A binder at this site on a Chroococcidiopsis transposase faces a mixed chemical problem: it must cover hydrophobic side chains along a strand while accommodating charged groups on the neighbouring helix and loops. The binder here is a nanobody, numbered sequentially along its chain rather than by an antibody scheme. All structures and binding outcomes are computer predictions, not measurements.

Target sequence: MFIRIKQVKGNSYFYLMESQGVEGKPHPVPKTIAYLGNQKAAISRLKASDYPAKDKLLSQVRAATPSVGKNQGKRGRPKQNPPA

Starting nanobody: QVQLVESGGGSVQAGGSLRLSCAASGNTRYLDARGWFRQAPGKEREGVAALNSFLGSTYYADSVKGRFTVSLDNAKNTVYLQMNSLKPEDTALYYCAAGYIFRIDNTLEASYYKYWGQGTQVTVSA

A model of the two together, with the target as the first chain:
């Protein structure tokens, strides 16, 4: 399991990923297994989870830098949940 | 901690309808994974319906598609299961379940739901 970050209009959204083997491919392929929302929501969801790897996932989410450090406040309040 | 309380179970004749309710209380922020499960006597527990409350998407077991509808009232923090065209095979103890992470790779897997109600009995007679 690992975290993927998607930027949408300067907002960061967090996805839970799992690499899965695919027939005919030499390497596992990453698959989205959950949507975690923005950074605050992702931290809260992971902390409340019982996943064995949650500490590593939390470290990945907490280490993520929001896109463009000087752009905070130029947009409205970001949504807590990711777009569909 | 989250508490889930089911209500609305009962006895009905085949072809009838029931509506189950599941009220959630406690630490319900981000409690976006909501599900209904059932267990008939002598059978394994099975997933019936799931709802992702932030996306509004719903998922159903094939055996209930077109007959059952899961929905959410955000103001009451209550999930419903509308059960129409009930069959004797729907007879079971029905559980609501909830979690903070909605698994899109297996929406009806019981091990992905952290919190569980005590269950409400549904009995459908021929």
């Amino acid at each position: 399991m690992f975290i993927r970050i998607k930027q949408v209009k300067g907002n960061s959204y967090f996805y839970l990923m799992e690499s899965q083997g695919v027939e005919g491919k030499p390497h596992p392929v990453p698959k989205t297994i959950a949507y975690l929302g923005n950074q605050k929501a992702a931290i809260s969801r992971l902390k409340a989870s019982d996943y064995p790897a949650k500490d590593k996932l939390l470290s990945q989410v907490r280490a993520a830098t929001p896109s463009v450090g000087k752009n905070q406040g130029k947009r409205g309040r970001p949504k807590q949940n990711p777009p569909a | 901690q989250v508490q889930l309380v089911e209500s609305g179970g009962g006895s009905v004749q085949a072809g009838g309808s029931l509506r189950l309710s599941c009220a959630a209380s406690g630490n319900t922020r981000y409690l976006d994974a909501r599900g209904w499960f059932r267990q008939a006597p002598g059978k394994e527990r099975e997933g019936v319906a799931a709802l992702n409350s932030f996306l509004g998407s719903t998922y159903y077991a094939d055996s209930v598609k077109g007959r059952f509808t899961v929905s959410l009232d955000n103001a009451k923090n209550t999930v419903y299961l509308q059960m129409n065209s009930l069959k004797p095979e729907d007879t079971a103890l029905y559980y609501c379940a909830a979690g903070y992470i909605f698994r899109i790779d297996n929406t009806l897997e019981a091990s992905y739901y952290k919190y569980w109600g005590q269950g409400t009995q549904v009995t459908v007679s021929a």

Every change is made to the binder, and each variant is built from and compared with the incumbent, the best design so far.

Problem: Does the Asp32 to Asn variant show enhanced affinity over the incumbent?

Solution: No, predicted affinity is diminished. In CDR1, Asp32 forms a salt bridge with target Arg45, whereas neutral Asn hydrogen-bonds to the backbone of target Tyr35. Binder Tyr30 gains a backbone hydrogen bond to Arg45, but the new bonds apparently do not repay the lost charge pairing.

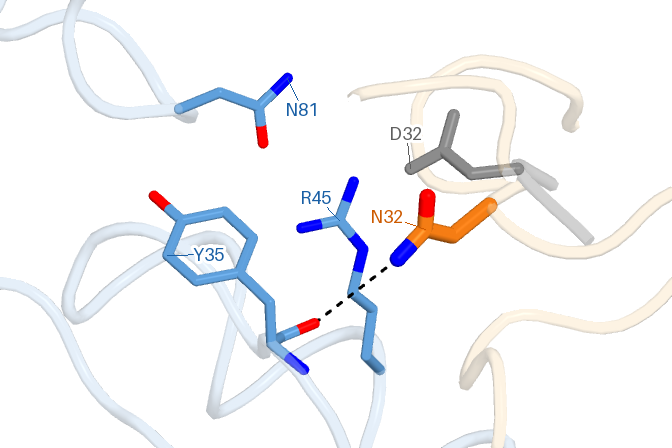
Asp32 (gray) to Asn (orange), with target Tyr35, Arg45 and Asn81 in blue. Each close-up shows one of several predicted models, with close polar atoms joined by dashes; the text follows the consensus of the predictions, so the two can differ.

Problem: Is Asp105 to Lys worth synthesizing for tighter binding?

Solution: No, it is predicted to bind far worse. Asp105 in CDR3 rests against target Ile33, near the like-charged Glu18. Lys removes that repulsion but only grazes target Gln20 and Lys31. Binder Arg103 and Ile104 also lose contact with target Ile33 and Tyr35 respectively, suggesting that loop packing outweighs charge here.

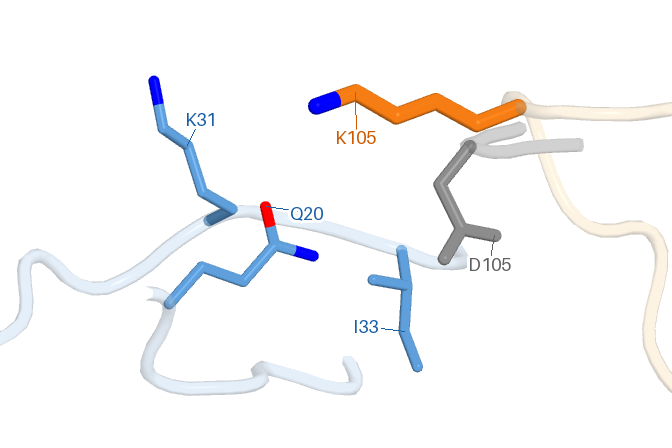
Asp105 to Lys, with target Gln20, Lys31 and Ile33.

Problem: Hypothetically, would Tyr100 to Leu leave this nanobody worse at binding the target, or better?

Solution: Far worse, in the model. This CDR3 residue keeps its backbone hydrogen bond to target Arg45, but no longer lies against Arg45 and Ala48. A broad, flat ring probably covers this stretch of helix as Leu cannot.

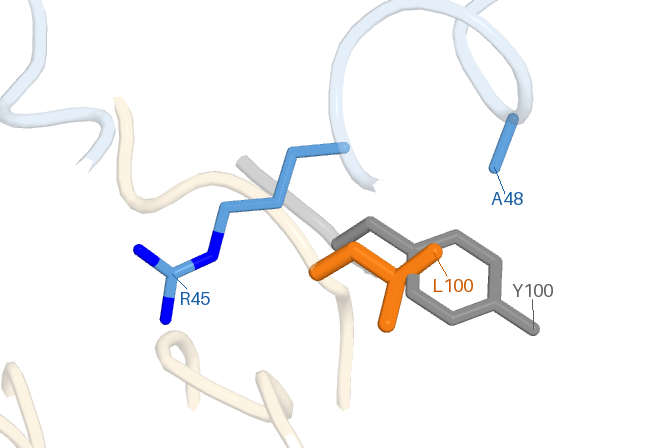
Tyr100 to Leu, with target Arg45 and Ala48.

Problem: Would you keep or drop Asp32 to Thr with Tyr100 to Lys?

Solution: Drop it; predicted binding suffers greatly, and no reliable bound arrangement emerges. Target Arg45 loses both an acidic partner and an aromatic one, and is offered another positive charge. Either change could be responsible.

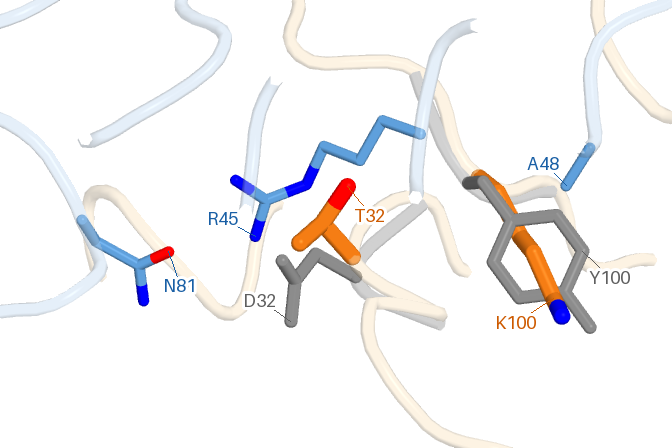
Asp32 to Thr and Tyr100 to Lys, laid onto the earlier pose beside target Arg45, Ala48 and Asn81.

Problem: Is Phe54 to Leu with Ile101 to Leu a help, a hindrance or neither?

Solution: A predicted hindrance. Position 54 in CDR2 keeps target Tyr35 but exchanges Asn81 and Pro82 for Arg45 and Gln80. Position 101 in CDR3 trades target Leu36 for Ser49, and binder Ile104 leaves target Tyr35. Poorer hydrophobic contact is a plausible cause.

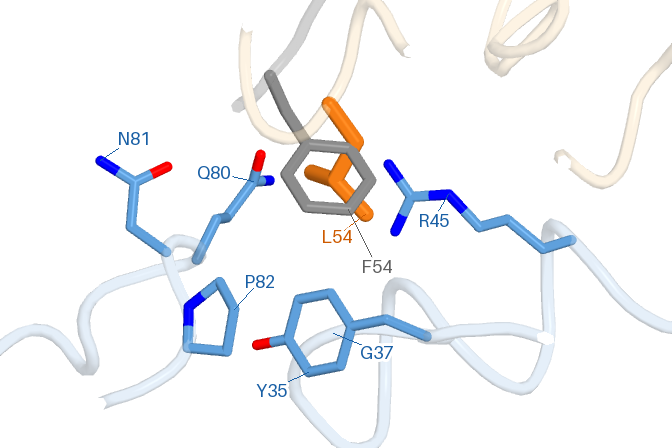
Phe54 to Leu, with target Tyr35, Arg45, Gln80, Asn81 and Pro82.

Problem: Does Arg29 to Phe with Arg103 to Gly enhance affinity?

Solution: No, computed affinity falls sharply, and the binder cannot be placed with confidence. Replacing Arg29 in CDR1 removes a like charge near target Lys40. Gly, however, cannot supply Arg103's packing against target Ile33 or its hydrogen bond to Tyr51, and may loosen CDR3. Neither change is tested alone.

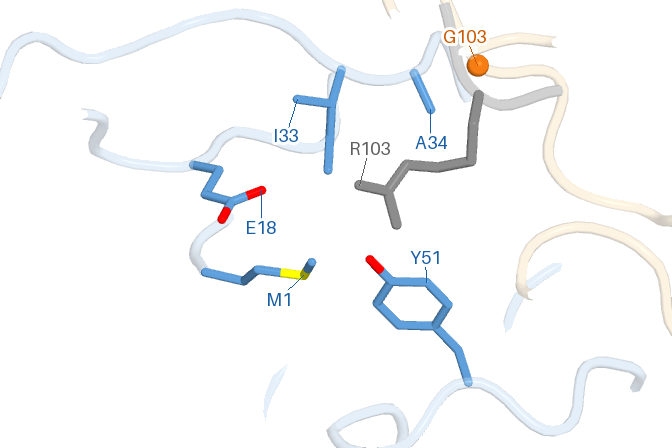
Arg103 to Gly, with target Glu18, Ile33 and Tyr51.

Problem: Is Ile101 to Met with Asp105 to Asn worth making?

Solution: No, much weaker binding is expected, and the bound geometry is uncertain. Ile101 nestles among target Leu36, Arg45 and Tyr51, where flexible Met may fit poorly. Asn keeps Asp105's size without its charge, and its share of the loss is unknown.

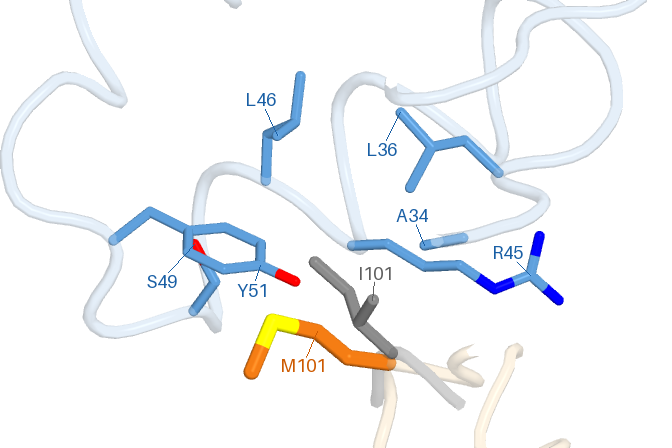
Ile101 to Met, with target Leu36, Arg45 and Tyr51.

Problem: Would Ile101 to Glu leave this binder better or worse?

Solution: Far worse, by prediction, with no dependable model of the complex. Although target Arg45 offers a possible charge partner, burying a carboxylate beside Leu36 and Tyr51 probably costs too much lost hydration.

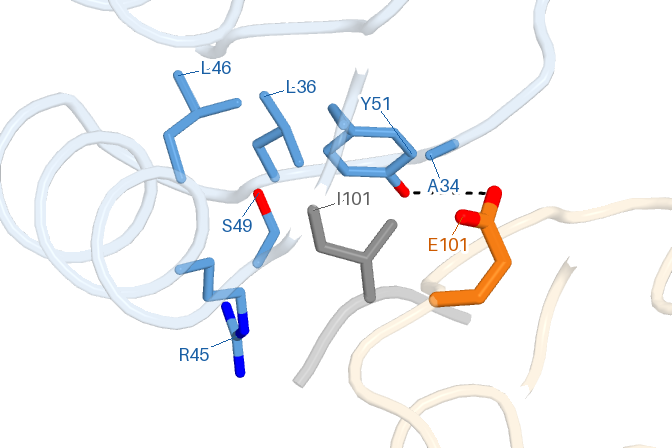
Ile101 to Glu, with target Leu36, Arg45 and Tyr51.

Problem: Should Leu55 to Phe with Lys114 to Tyr be kept or dropped?

Solution: Dropped; modelled binding suffers badly. In CDR2, Phe retains Leu55's contact with target Tyr35 and adds Pro82. In CDR3, Tyr merely leans on target Asp50, giving up Lys114's salt bridge to it and hydrogen bond to the Ala48 backbone. Those polar losses may dominate, though the changes are not separated.

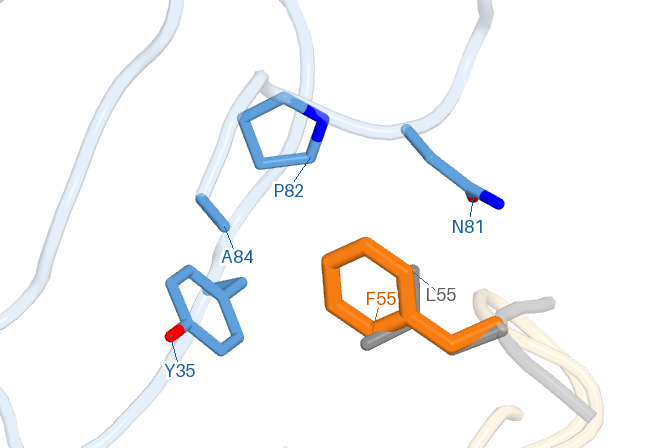
Leu55 to Phe, with target Tyr35 and Pro82.

Problem: What is the verdict on Asp105 to Tyr: help, hindrance or neither?

Solution: A hindrance to predicted binding. The ring keeps contact with target Ile33 and reaches Lys31, but binder Arg103 loses Ile33, and binder Leu55 shifts from target Tyr35 to Pro82. The added bulk seems to unsettle other contacts.

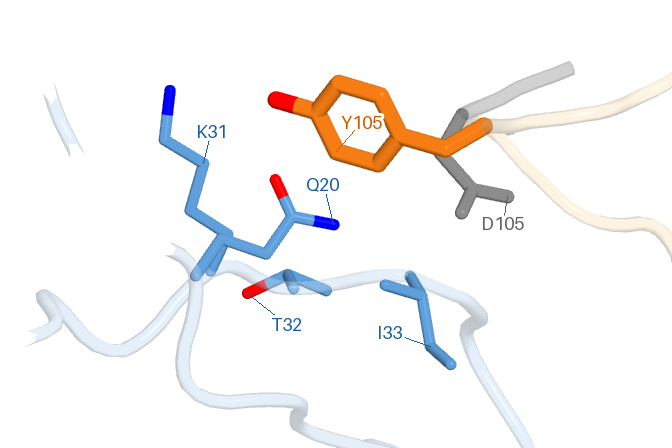
Asp105 to Tyr, with target Lys31, Thr32 and Ile33.

Problem: Does Arg29 to Asn with Asp105 to Gly raise affinity above the incumbent's?

Solution: No, predicted affinity is greatly diminished, and no trustworthy placement is found. The changes remove like charges near target Lys40 and Glu18, which sounds favorable. Gly also removes the side chain touching target Ile33, a possible but unproven cause.

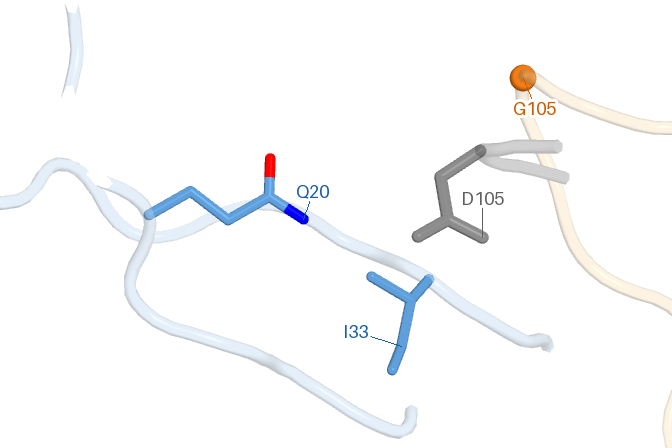
Asp105 to Gly, with target Gln20 and Ile33.

Problem: For tighter binding, does Ile101 to Leu with Asp105 to Tyr merit synthesis?

Solution: No, it is expected to bind far worse, and its contacts cannot be assigned reliably. Tyr105 alone is less damaging, so disturbing a second CDR3 position, beside target Leu36, may compound the harm.

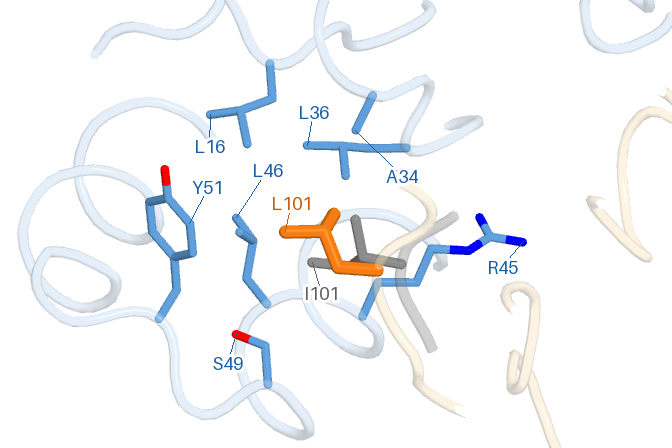
Ile101 to Leu in the paired variant, with target Leu36, Arg45 and Tyr51.

Problem: With Ile101 to Leu alone, would the nanobody hold the target more tightly or less?

Solution: Less tightly, as computed. Leu keeps target Tyr51 and picks up Ala34 but loses Leu36 and Arg45, while binder Lys114 loses its hydrogen bond to target Ala48. Since Ile and Leu are isomers, the position of the branch appears to matter.

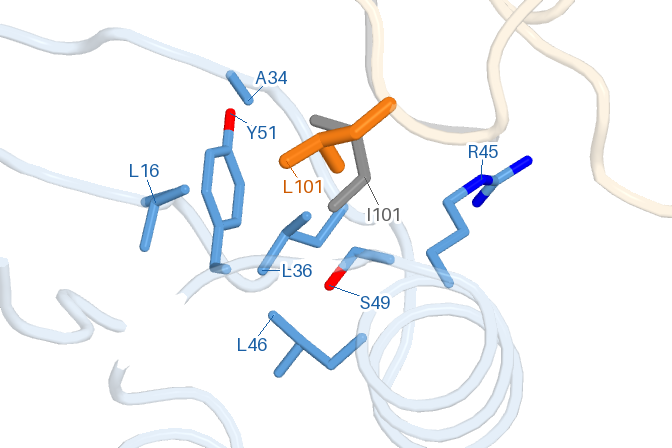
Ile101 to Leu, with target Ala34, Leu36, Arg45 and Tyr51.

Problem: Would you keep or drop Phe54 to Gln?

Solution: Keep it; predicted binding improves, and this variant replaces the starting design as incumbent. Phe lies against target Tyr35, Asn81 and Pro82. Gln concentrates on Asn81, touching it and making both side-chain and backbone hydrogen bonds. An amide can donate and accept such bonds, which may suit this polar loop better than either Phe or Leu.

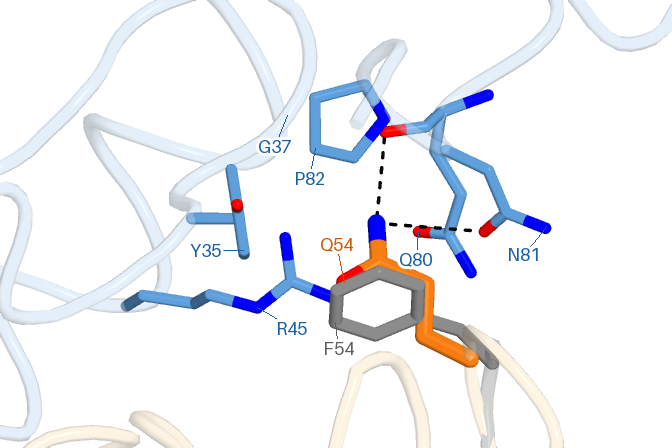
Phe54 to Gln, with target Tyr35, Asn81 and Pro82.

Problem: Does Arg34 to Leu with Ser53 to Ala help, hinder or do neither?

Solution: It helps predicted binding, and both changes join Gln54 in the incumbent. Neither position, in CDR1 and CDR2 respectively, touches the target consistently before or after. Elsewhere, binder Gln54 trades its side-chain hydrogen bond to target Asn81 for bonds to Arg45 and the Tyr35 backbone. Binder Tyr30 gains a backbone hydrogen bond to target Arg45, while binder Asp32 loses its salt bridge. The pair probably acts by resettling the loops, and neither change can be credited alone.

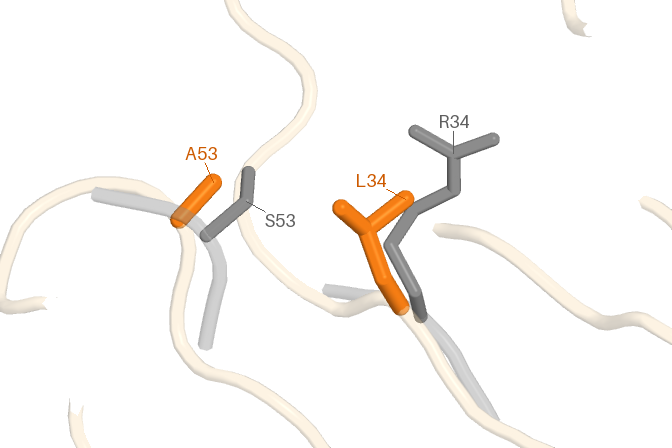
Arg34 to Leu and Ser53 to Ala, with no target residue near enough to draw.

Problem: Does the Thr107 to Asn variant have enhanced affinity?

Solution: No, modelled affinity is diminished. Neither side chain at this CDR3 position makes lasting contact with the target, so the contacts do not explain the loss.

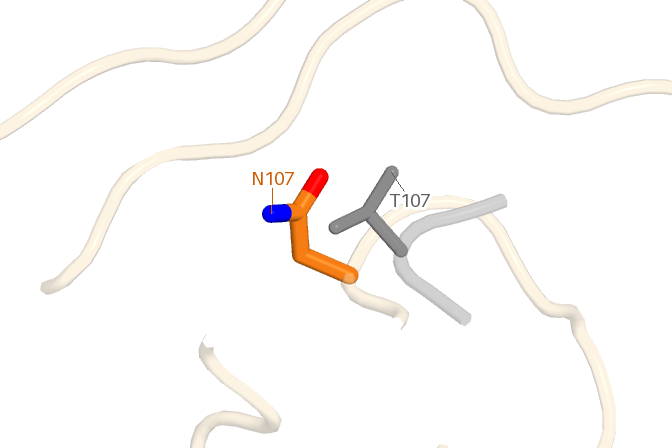
Thr107 to Asn, with no target residue close enough to show.

Problem: Is Ser57 to Thr with Glu109 to Ser worth synthesizing?

Solution: Probably not; predicted binding looks about the same, so the incumbent stays. These CDR2 and CDR3 positions make no persistent target contact in either form.

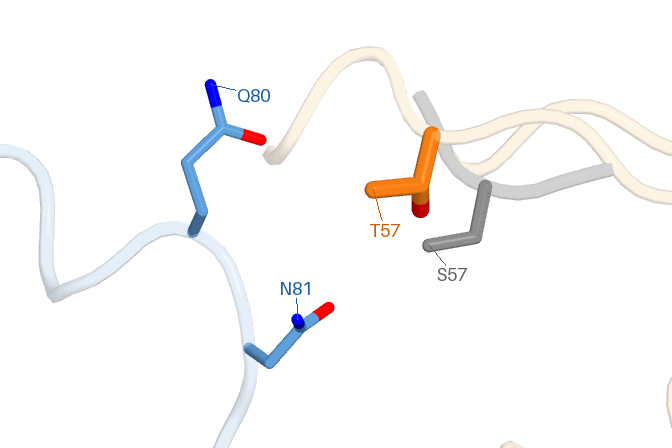
Ser57 to Thr, with target Gln80 and Asn81.

Problem: Would Asp105 to Glu make the binder better or worse?

Solution: Far worse at binding, the model predicts. Longer by one methylene, Glu reaches target Lys31 and forms a salt bridge, but leaves Ile33. Every single change tried here disturbs some packing on Ile33, suggesting that this fit matters more than a new charge pair.

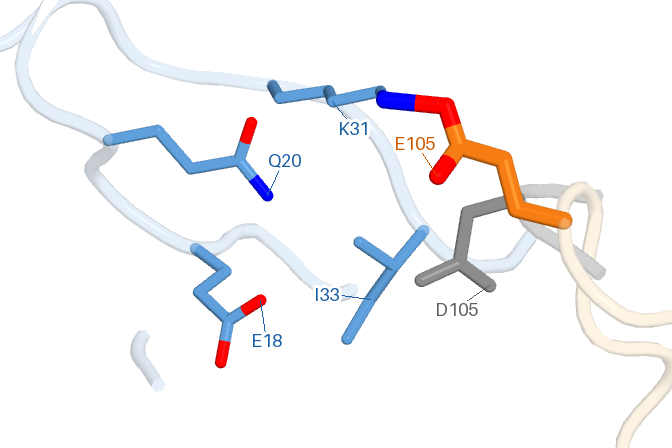
Asp105 to Glu, with target Glu18, Lys31 and Ile33.

The best design overall carries Arg34 to Leu, Ser53 to Ala and Phe54 to Gln. It is predicted to bind better than the start, with a confidently modelled interface.

Final nanobody: QVQLVESGGGSVQAGGSLRLSCAASGNTRYLDALGWFRQAPGKEREGVAALNAQLGSTYYADSVKGRFTVSLDNAKNTVYLQMNSLKPEDTALYYCAAGYIFRIDNTLEASYYKYWGQGTQVTVSA

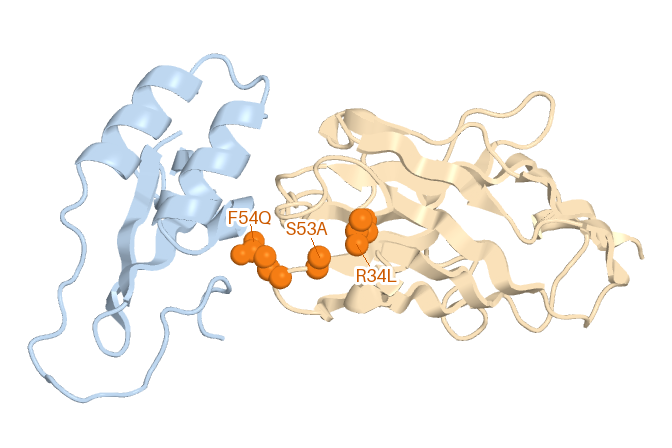
The final complex, with the target pale blue, the binder pale orange and the changed side chains as orange spheres.

The predictions favor a binder that surrounds target Arg45 and grips the strand around Ile33. On the binder, that means an aromatic ring at 100, Ile at 101, short Asp at 105 and a hydrogen-bonding amide at 54, supported by Leu34 and Ala53 together. Binder Tyr30 covers the helix and Ile104 pairs backbone to backbone with the strand, though neither is varied. Arg103 and Lys114 seem worth retaining, on the evidence of paired changes only, and Thr is preferred to Asn at 107. The predictions argue against charge or altered branching at 101, longer side chains at 105, and giving up packing merely to remove an apparent repulsion.